Q: What are the two sequences?

A: The target is tRNA 2-thiouridine synthesizing protein B from Lonepinella, possibly just one domain of it: MLYTFSNAQYSATELQRYFAQLTEQDAVVLWGDGVLLMVKQVALLQHVKKGYVMQEDLIARHLQQHPNLTLLKDHIQPINMTQFVTLTEQYSPQFAL

The starting minibinder is: MSKSVREKFLKFIRRMQKNGFSISEIYQNFRKTLKLYEKAAKSPSISEEDKKALKKVIESIKEKLKIIEKELQ

In silico complex, binder last:
Amino acid sequence: MLYTFSNAQYSATELQRYFAQLTEQDAVVLWGDGVLLMVKQVALLQHVKKGYVMQEDLIARHLQQHPNLTLLKDHIQPINMTQFVTLTEQYSPQFAL
Amino acid sequence: MSKSVREKFLKFIRRMQKNGFSISEIYQNFRKTLKLYEKAAKSPSISEEDKKALKKVIESIKEKLKIIEKELQ
């Protein structure tokens, strides 16, 4: 499965439910305003094994040098649009959260 | 959609239901996914190559929505 996060805000209950669904077969993409999860939700993202964040959306928000990217280096990798499309083909189906 | 892809998708639906997602919630999340990808495909900054690839993904989501609609009946 590919789980995509695109909203700026999620409740704690929503996040617990959504992250509880993740298996080692699943991947996470943060894009659009969802890149803010990298800032807001470090503890949750440290449980993600296959995580990705849209580089263009980081740049648009001046987050491309944010220290949490280093902190999360083993959990979240920056990607471009071509890599995102490849992920949508590799992990099926896609589910927006 | 191939039978293998359809079966994997139905297994995903059953997994989400076991974890407390209603079929209506699943449907609405796939509709949200479709709207987000359609907006991304219309972005002036997207390359033609990426737009074409994203349109294939959009069509796949539309097929999944039809499957979910049958589960709602």

Q: Where does the binder sit?

A: Its three helices cover the target's terminal strands, including Y3, Q94 and F95, and reach W31 and the helix around T88. All structures and changes in binding described here are computational predictions, unconfirmed by measurement. Mutations are always in the binder, and each variant is made from and compared with the reference, the best design so far.

Q: What does F30Y do?

A: It scores level with the reference, which stays. In helix 2, F30 lies against target P93 and F95. Tyrosine keeps F95 and trades P93 for a hydrogen bond to the target's Q94 backbone, apparently an even exchange.

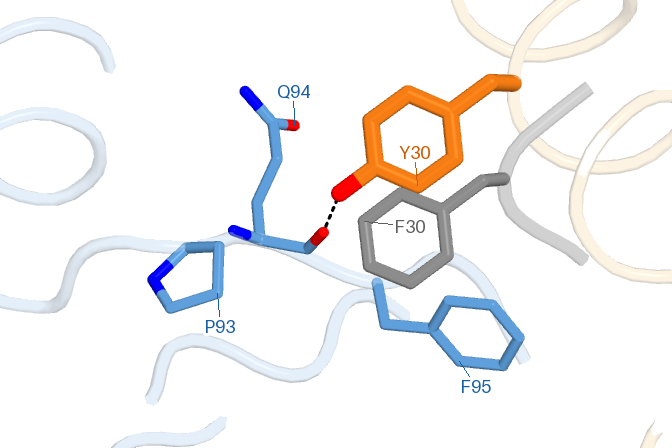
F30Y beside target P93, Q94 and F95, with the old side chain gray, the new one orange and target residues blue. These views use one predicted model apiece and draw its polar contacts as dashes; the text counts only contacts that most of the models share.

Q: And R15I/L36V?

A: This scores below the reference and has no reliable placement. R15, in helix 1, hydrogen-bonds to target Y3 and forms a salt bridge with target D26, neither possible for isoleucine's side chain. Valine shortens helix 2's L36, which rests on target W31. Either change could be responsible.

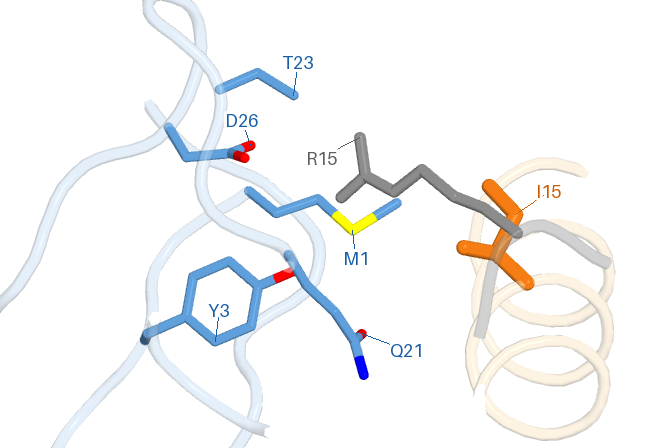
R15I near target Y3, Q21 and D26.

Q: What about M16Q?

A: It scores far above the reference and replaces it. The helix 1 methionine packs against target Q21 and F95, whereas glutamine hydrogen-bonds to target Y3 and Q21. An amide of similar length seems better matched to these polar neighbors, even though binder R15 loses its own bond to Y3.

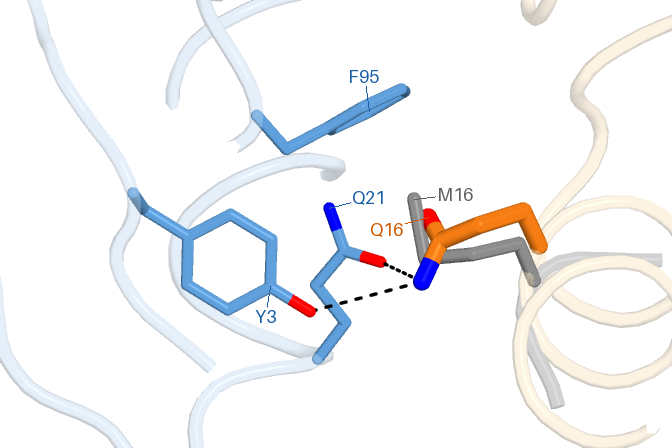
M16Q with target Y3, Q21 and F95.

Q: How does L36Q/A40S fare?

A: It falls far below the reference. Both helix 2 residues originally touch target W31. Glutamine keeps that contact and hydrogen-bonds to target S6, but serine hardly reaches the ring, and binder Q16 loses its bond to target Y3. Weaker nonpolar cover of W31 is one possible cause.

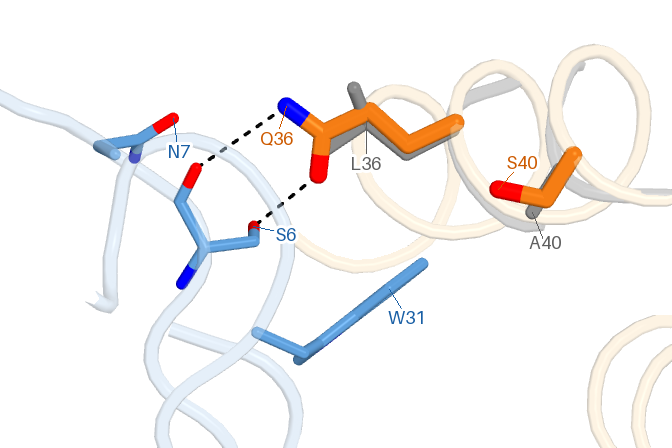
L36Q/A40S near target S6, N7 and W31, with the old binder overlaid on the new pose.

Q: What comes of S24E/A53T?

A: The pair scores above the reference and is carried forward. Position 24, in helix 2, has no lasting target contact either way. In helix 3, A53 only grazes target V85 and E89, while the larger threonine packs against both. That suggests a filled gap, though neither mutation is tested alone.

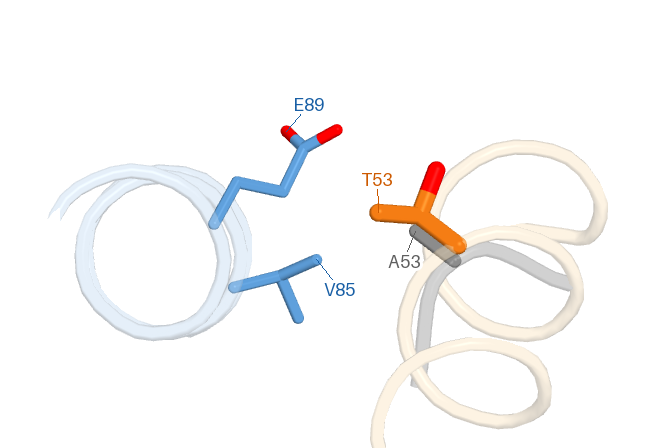
A53T against target V85 and E89.

Q: And F12K/Y37R?

A: The score is far below the reference, with no dependable pose. Helix 1's F12 covers target M1, P93 and F95, and helix 2's Y37 sits among target W31, F84, T88 and Q94. Putting charges into these largely nonpolar patches is probably costly.

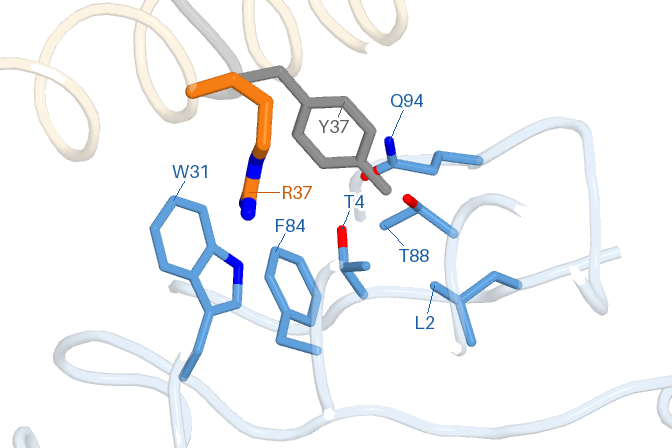
Y37R among target W31, F84, T88 and Q94.

Q: What happens with L36K?

A: It scores far below the reference. Leucine packs against target S6 and W31; lysine keeps both and adds hydrogen bonds to the target's S6 backbone and N7. However, the binder shifts, and its F12 and F21 lose target P93 and F95, respectively. The new bonds may not compensate for that lost packing.

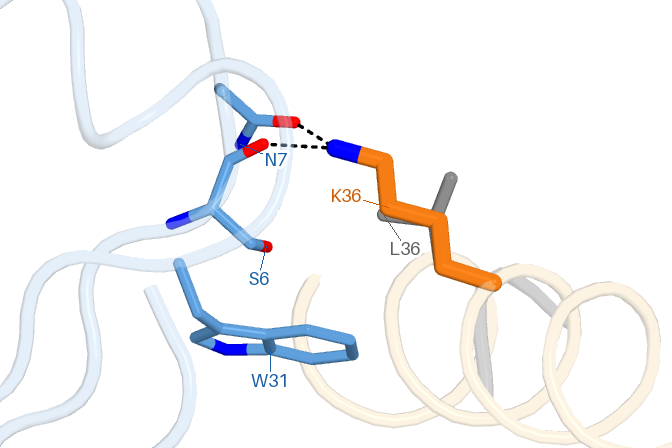
L36K near target S6, N7 and W31, with the old binder overlaid on the new pose.

Q: What about A40R?

A: Far below the reference is where it lands. Arginine keeps alanine's contact with target W31, reaches target M81 and forms salt bridges with target E56 and D57. Elsewhere, binder F30 loses target P93 and binder E25 loses target R17. Perhaps the bulk disturbs the fit, but the local contacts do not explain the drop.

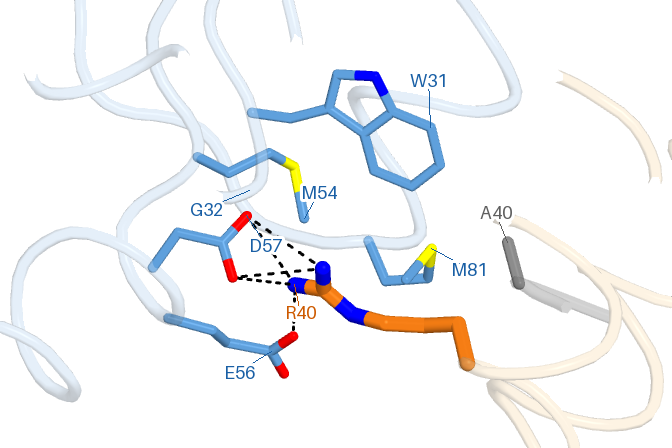
A40R with target W31, E56, D57 and M81.

Q: How does Q16R/F21M do?

A: It scores far below the reference. Arginine retains glutamine's hydrogen bond to target Q21 and adds one to target Y3. The binder's loop residue F21 touches target R17, Y18, F95 and L97, of which methionine keeps only F95. The lost packing or a new charge beside binder R15 could be to blame.

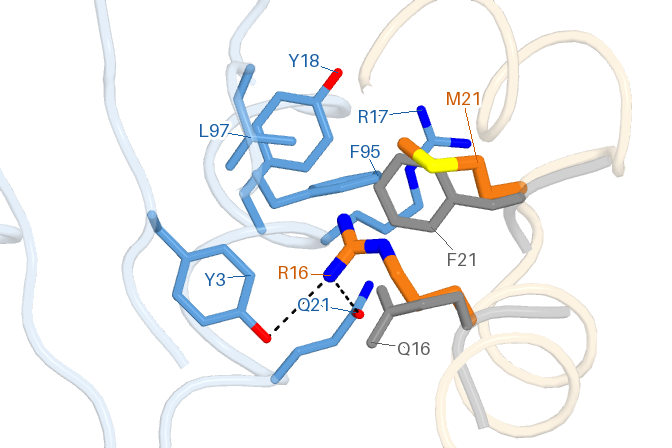
Q16R/F21M near target Y3, Y18, Q21 and F95.

Q: And T33S/K64P?

A: This variant drops far below the reference. In helix 2, serine keeps threonine's hydrogen bond to the target's A96 backbone and swaps packing on target Q94 for a backbone bond. Proline removes K64's contact with target P93 and may also distort helix 3.

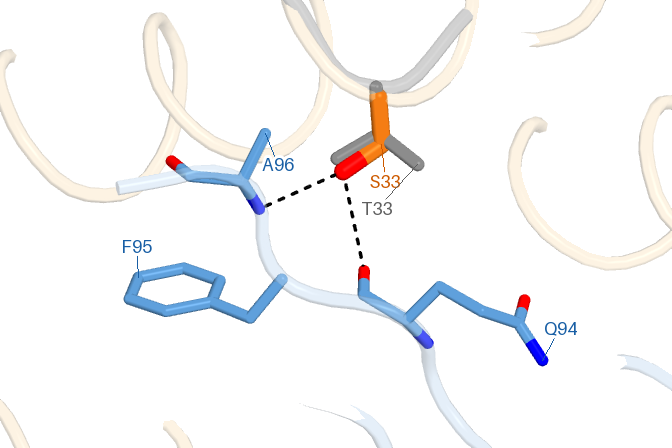
T33S beside target Q94, F95 and A96.

Q: What does E25D/S45A give?

A: A score far below the reference. The shorter aspartate in helix 2 loses E25's salt bridge with target R17, and alanine in the following loop lacks S45's hydroxyl for bonding to target E56. Both links also vanish in variants that hold their score, so neither loss alone is a sure explanation.

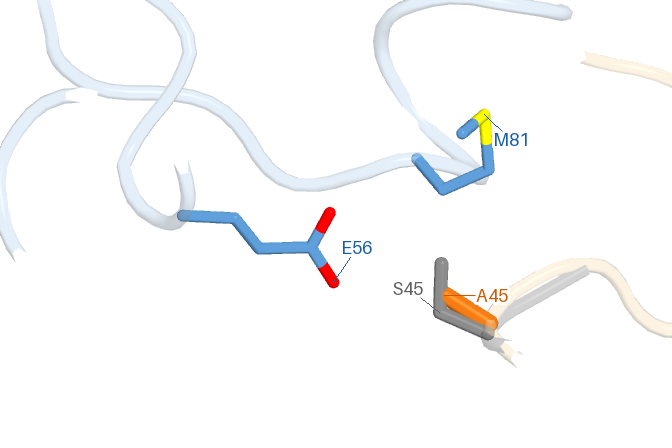
S45A near target E56 and M81.

Q: What about F12L/L36E?

A: It scores above the reference and takes its place. Leucine 12 keeps target P93 but gives up target M1 and F95, while binder R15 regains its salt bridge with target D26. Glutamate 36 still rests on target W31 and hydrogen-bonds to target S6. Glutamine makes the same contacts there, so the gain may come from the negative charge or from position 12.

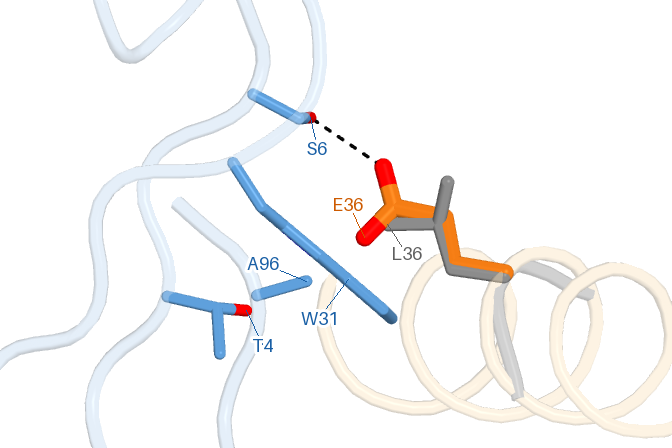
L36E with target T4, S6, W31 and A96.

Q: How about F21M/F30L?

A: The pair scores far below the reference, and its placement is uncertain. Both phenylalanines pack against target F95, with F30 also touching target P93. Removing both rings together plausibly leaves that patch poorly covered.

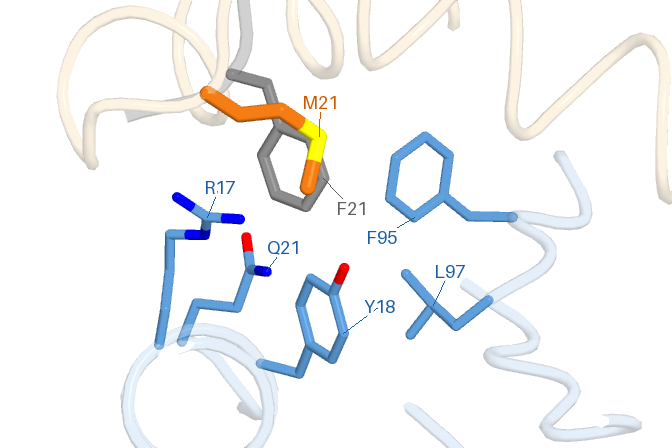
F21M near target R17, Y18, F95 and L97.

Q: And K11A?

A: The score is essentially unchanged, so the reference stays. Neither side chain at this helix 1 position holds a steady target contact. Binder R15's salt bridge with target D26 disappears at no evident cost.

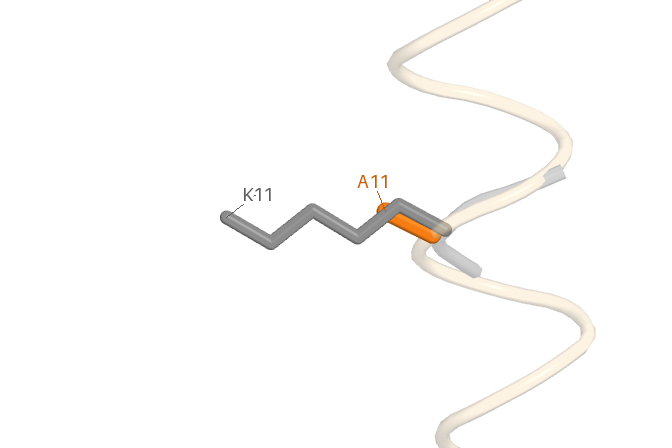
K11A, with no target residue close enough to be drawn.

Q: What does L10D/F21M do?

A: It scores above the reference and becomes the new one. Position 10, in helix 1, stays clear of the target. Methionine 21 keeps target Y18 and F95 but loses R17 and L97, while binder K8, K11 and L12 gain target P93, M1 and Y3, respectively. Helix 1 may settle differently. F21M also appears in two much poorer variants, so its effect seems to depend on the accompanying changes.

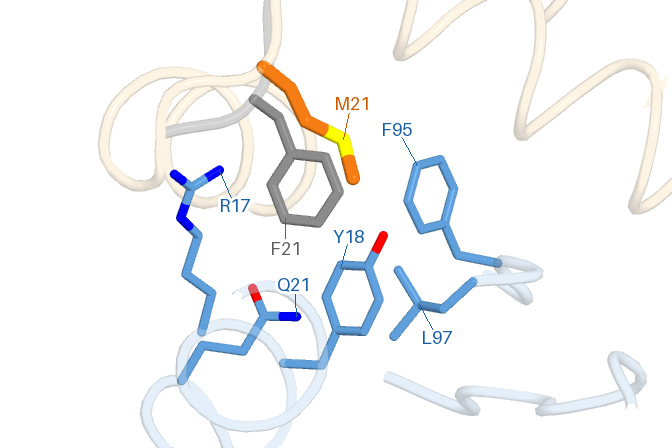
F21M beside target R17, Y18, F95 and L97.

Q: What about K32P?

A: It scores far below the reference, without a trustworthy pose. K32 packs against target A96 and hydrogen-bonds to target N7 and the L97 backbone. Proline cannot make those bonds and probably disrupts the middle of helix 2.

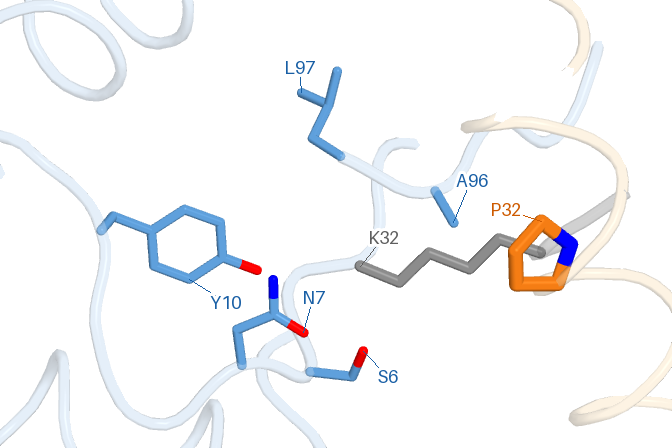
K32P near target N7, A96 and L97, with the variant overlaid on the earlier design's pose.

Q: And Y37H?

A: It roughly ties with the reference and is not kept. Histidine retains target F84 and Q94 but loses W31 and T88, while binder A40 and L54 pick up target M81 and V85. A smaller ring appears adequate here.

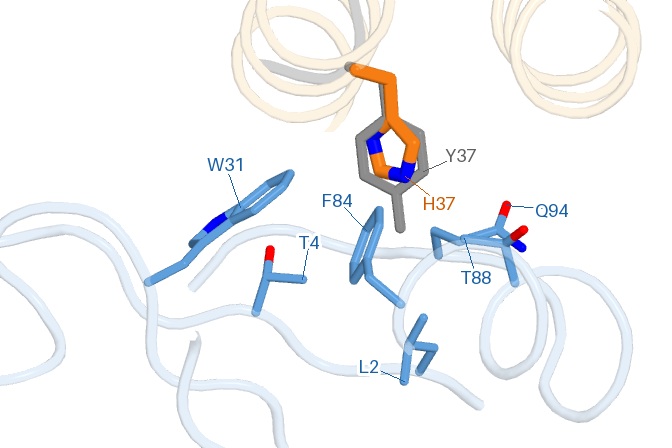
Y37H among target W31, F84, T88 and Q94.

Q: How does K32I/D50Q fare?

A: It scores about the same, leaving the reference in place. Isoleucine keeps target A96 without lysine's hydrogen bonds. In helix 3, glutamine keeps target V85 but loses aspartate's bond to target T82. These bonds look dispensable, which suggests that proline's problem at 32 is its effect on the backbone.

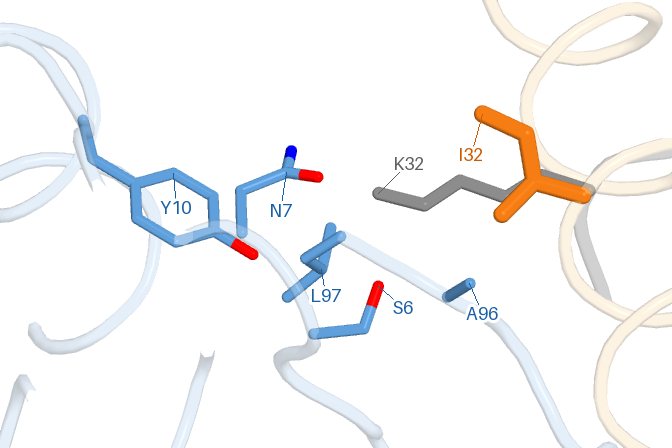
K32I near target N7, A96 and L97.

Q: Which design is best overall?

A: The one carrying L10D/F12L/M16Q/F21M/S24E/L36E/A53T, which scores far above the start and has a confidently predicted interface: MSKSVREKFDKLIRRQQKNGMSIEEIYQNFRKTLKEYEKAAKSPSISEEDKKTLKKVIESIKEKLKIIEKELQ

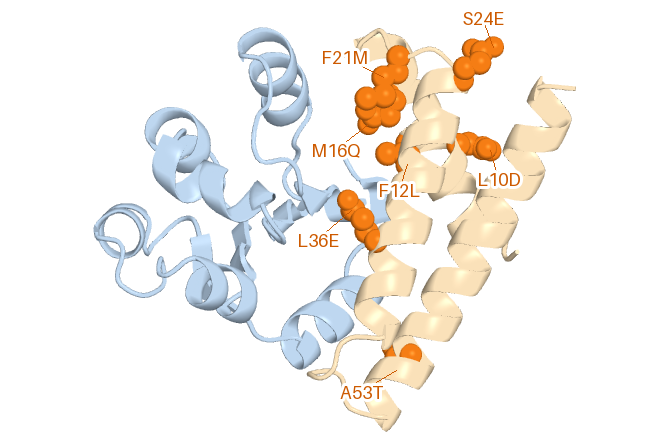
The whole final complex, with the target pale blue, the binder pale orange and side chains that differ from the start as orange spheres.

Q: What does this target want from a binder?

A: The predictions favor nonpolar cover of target P93 and F95, supplied by binder L12, M21, I26 and an aromatic residue at 30. Beside that patch, the clearest single gain is glutamine at binder position 16, bonding to target Y3 and Q21, with binder R15 alongside.

Around target W31 and F84, they favor a ring at binder position 37, alanine at 40 and, in combination with L12, glutamate at 36. Binder T33 bonds to the target's A96 backbone, and T53 appears to suit target V85 and E89.

They disfavor helical prolines, lysine at 36, arginine at 40, positive charges at 12 and 37 together, and removing the rings at 21 and 30 together. Extra hydrogen bonds or salt bridges do not reliably improve predicted binding, especially when packing elsewhere is lost.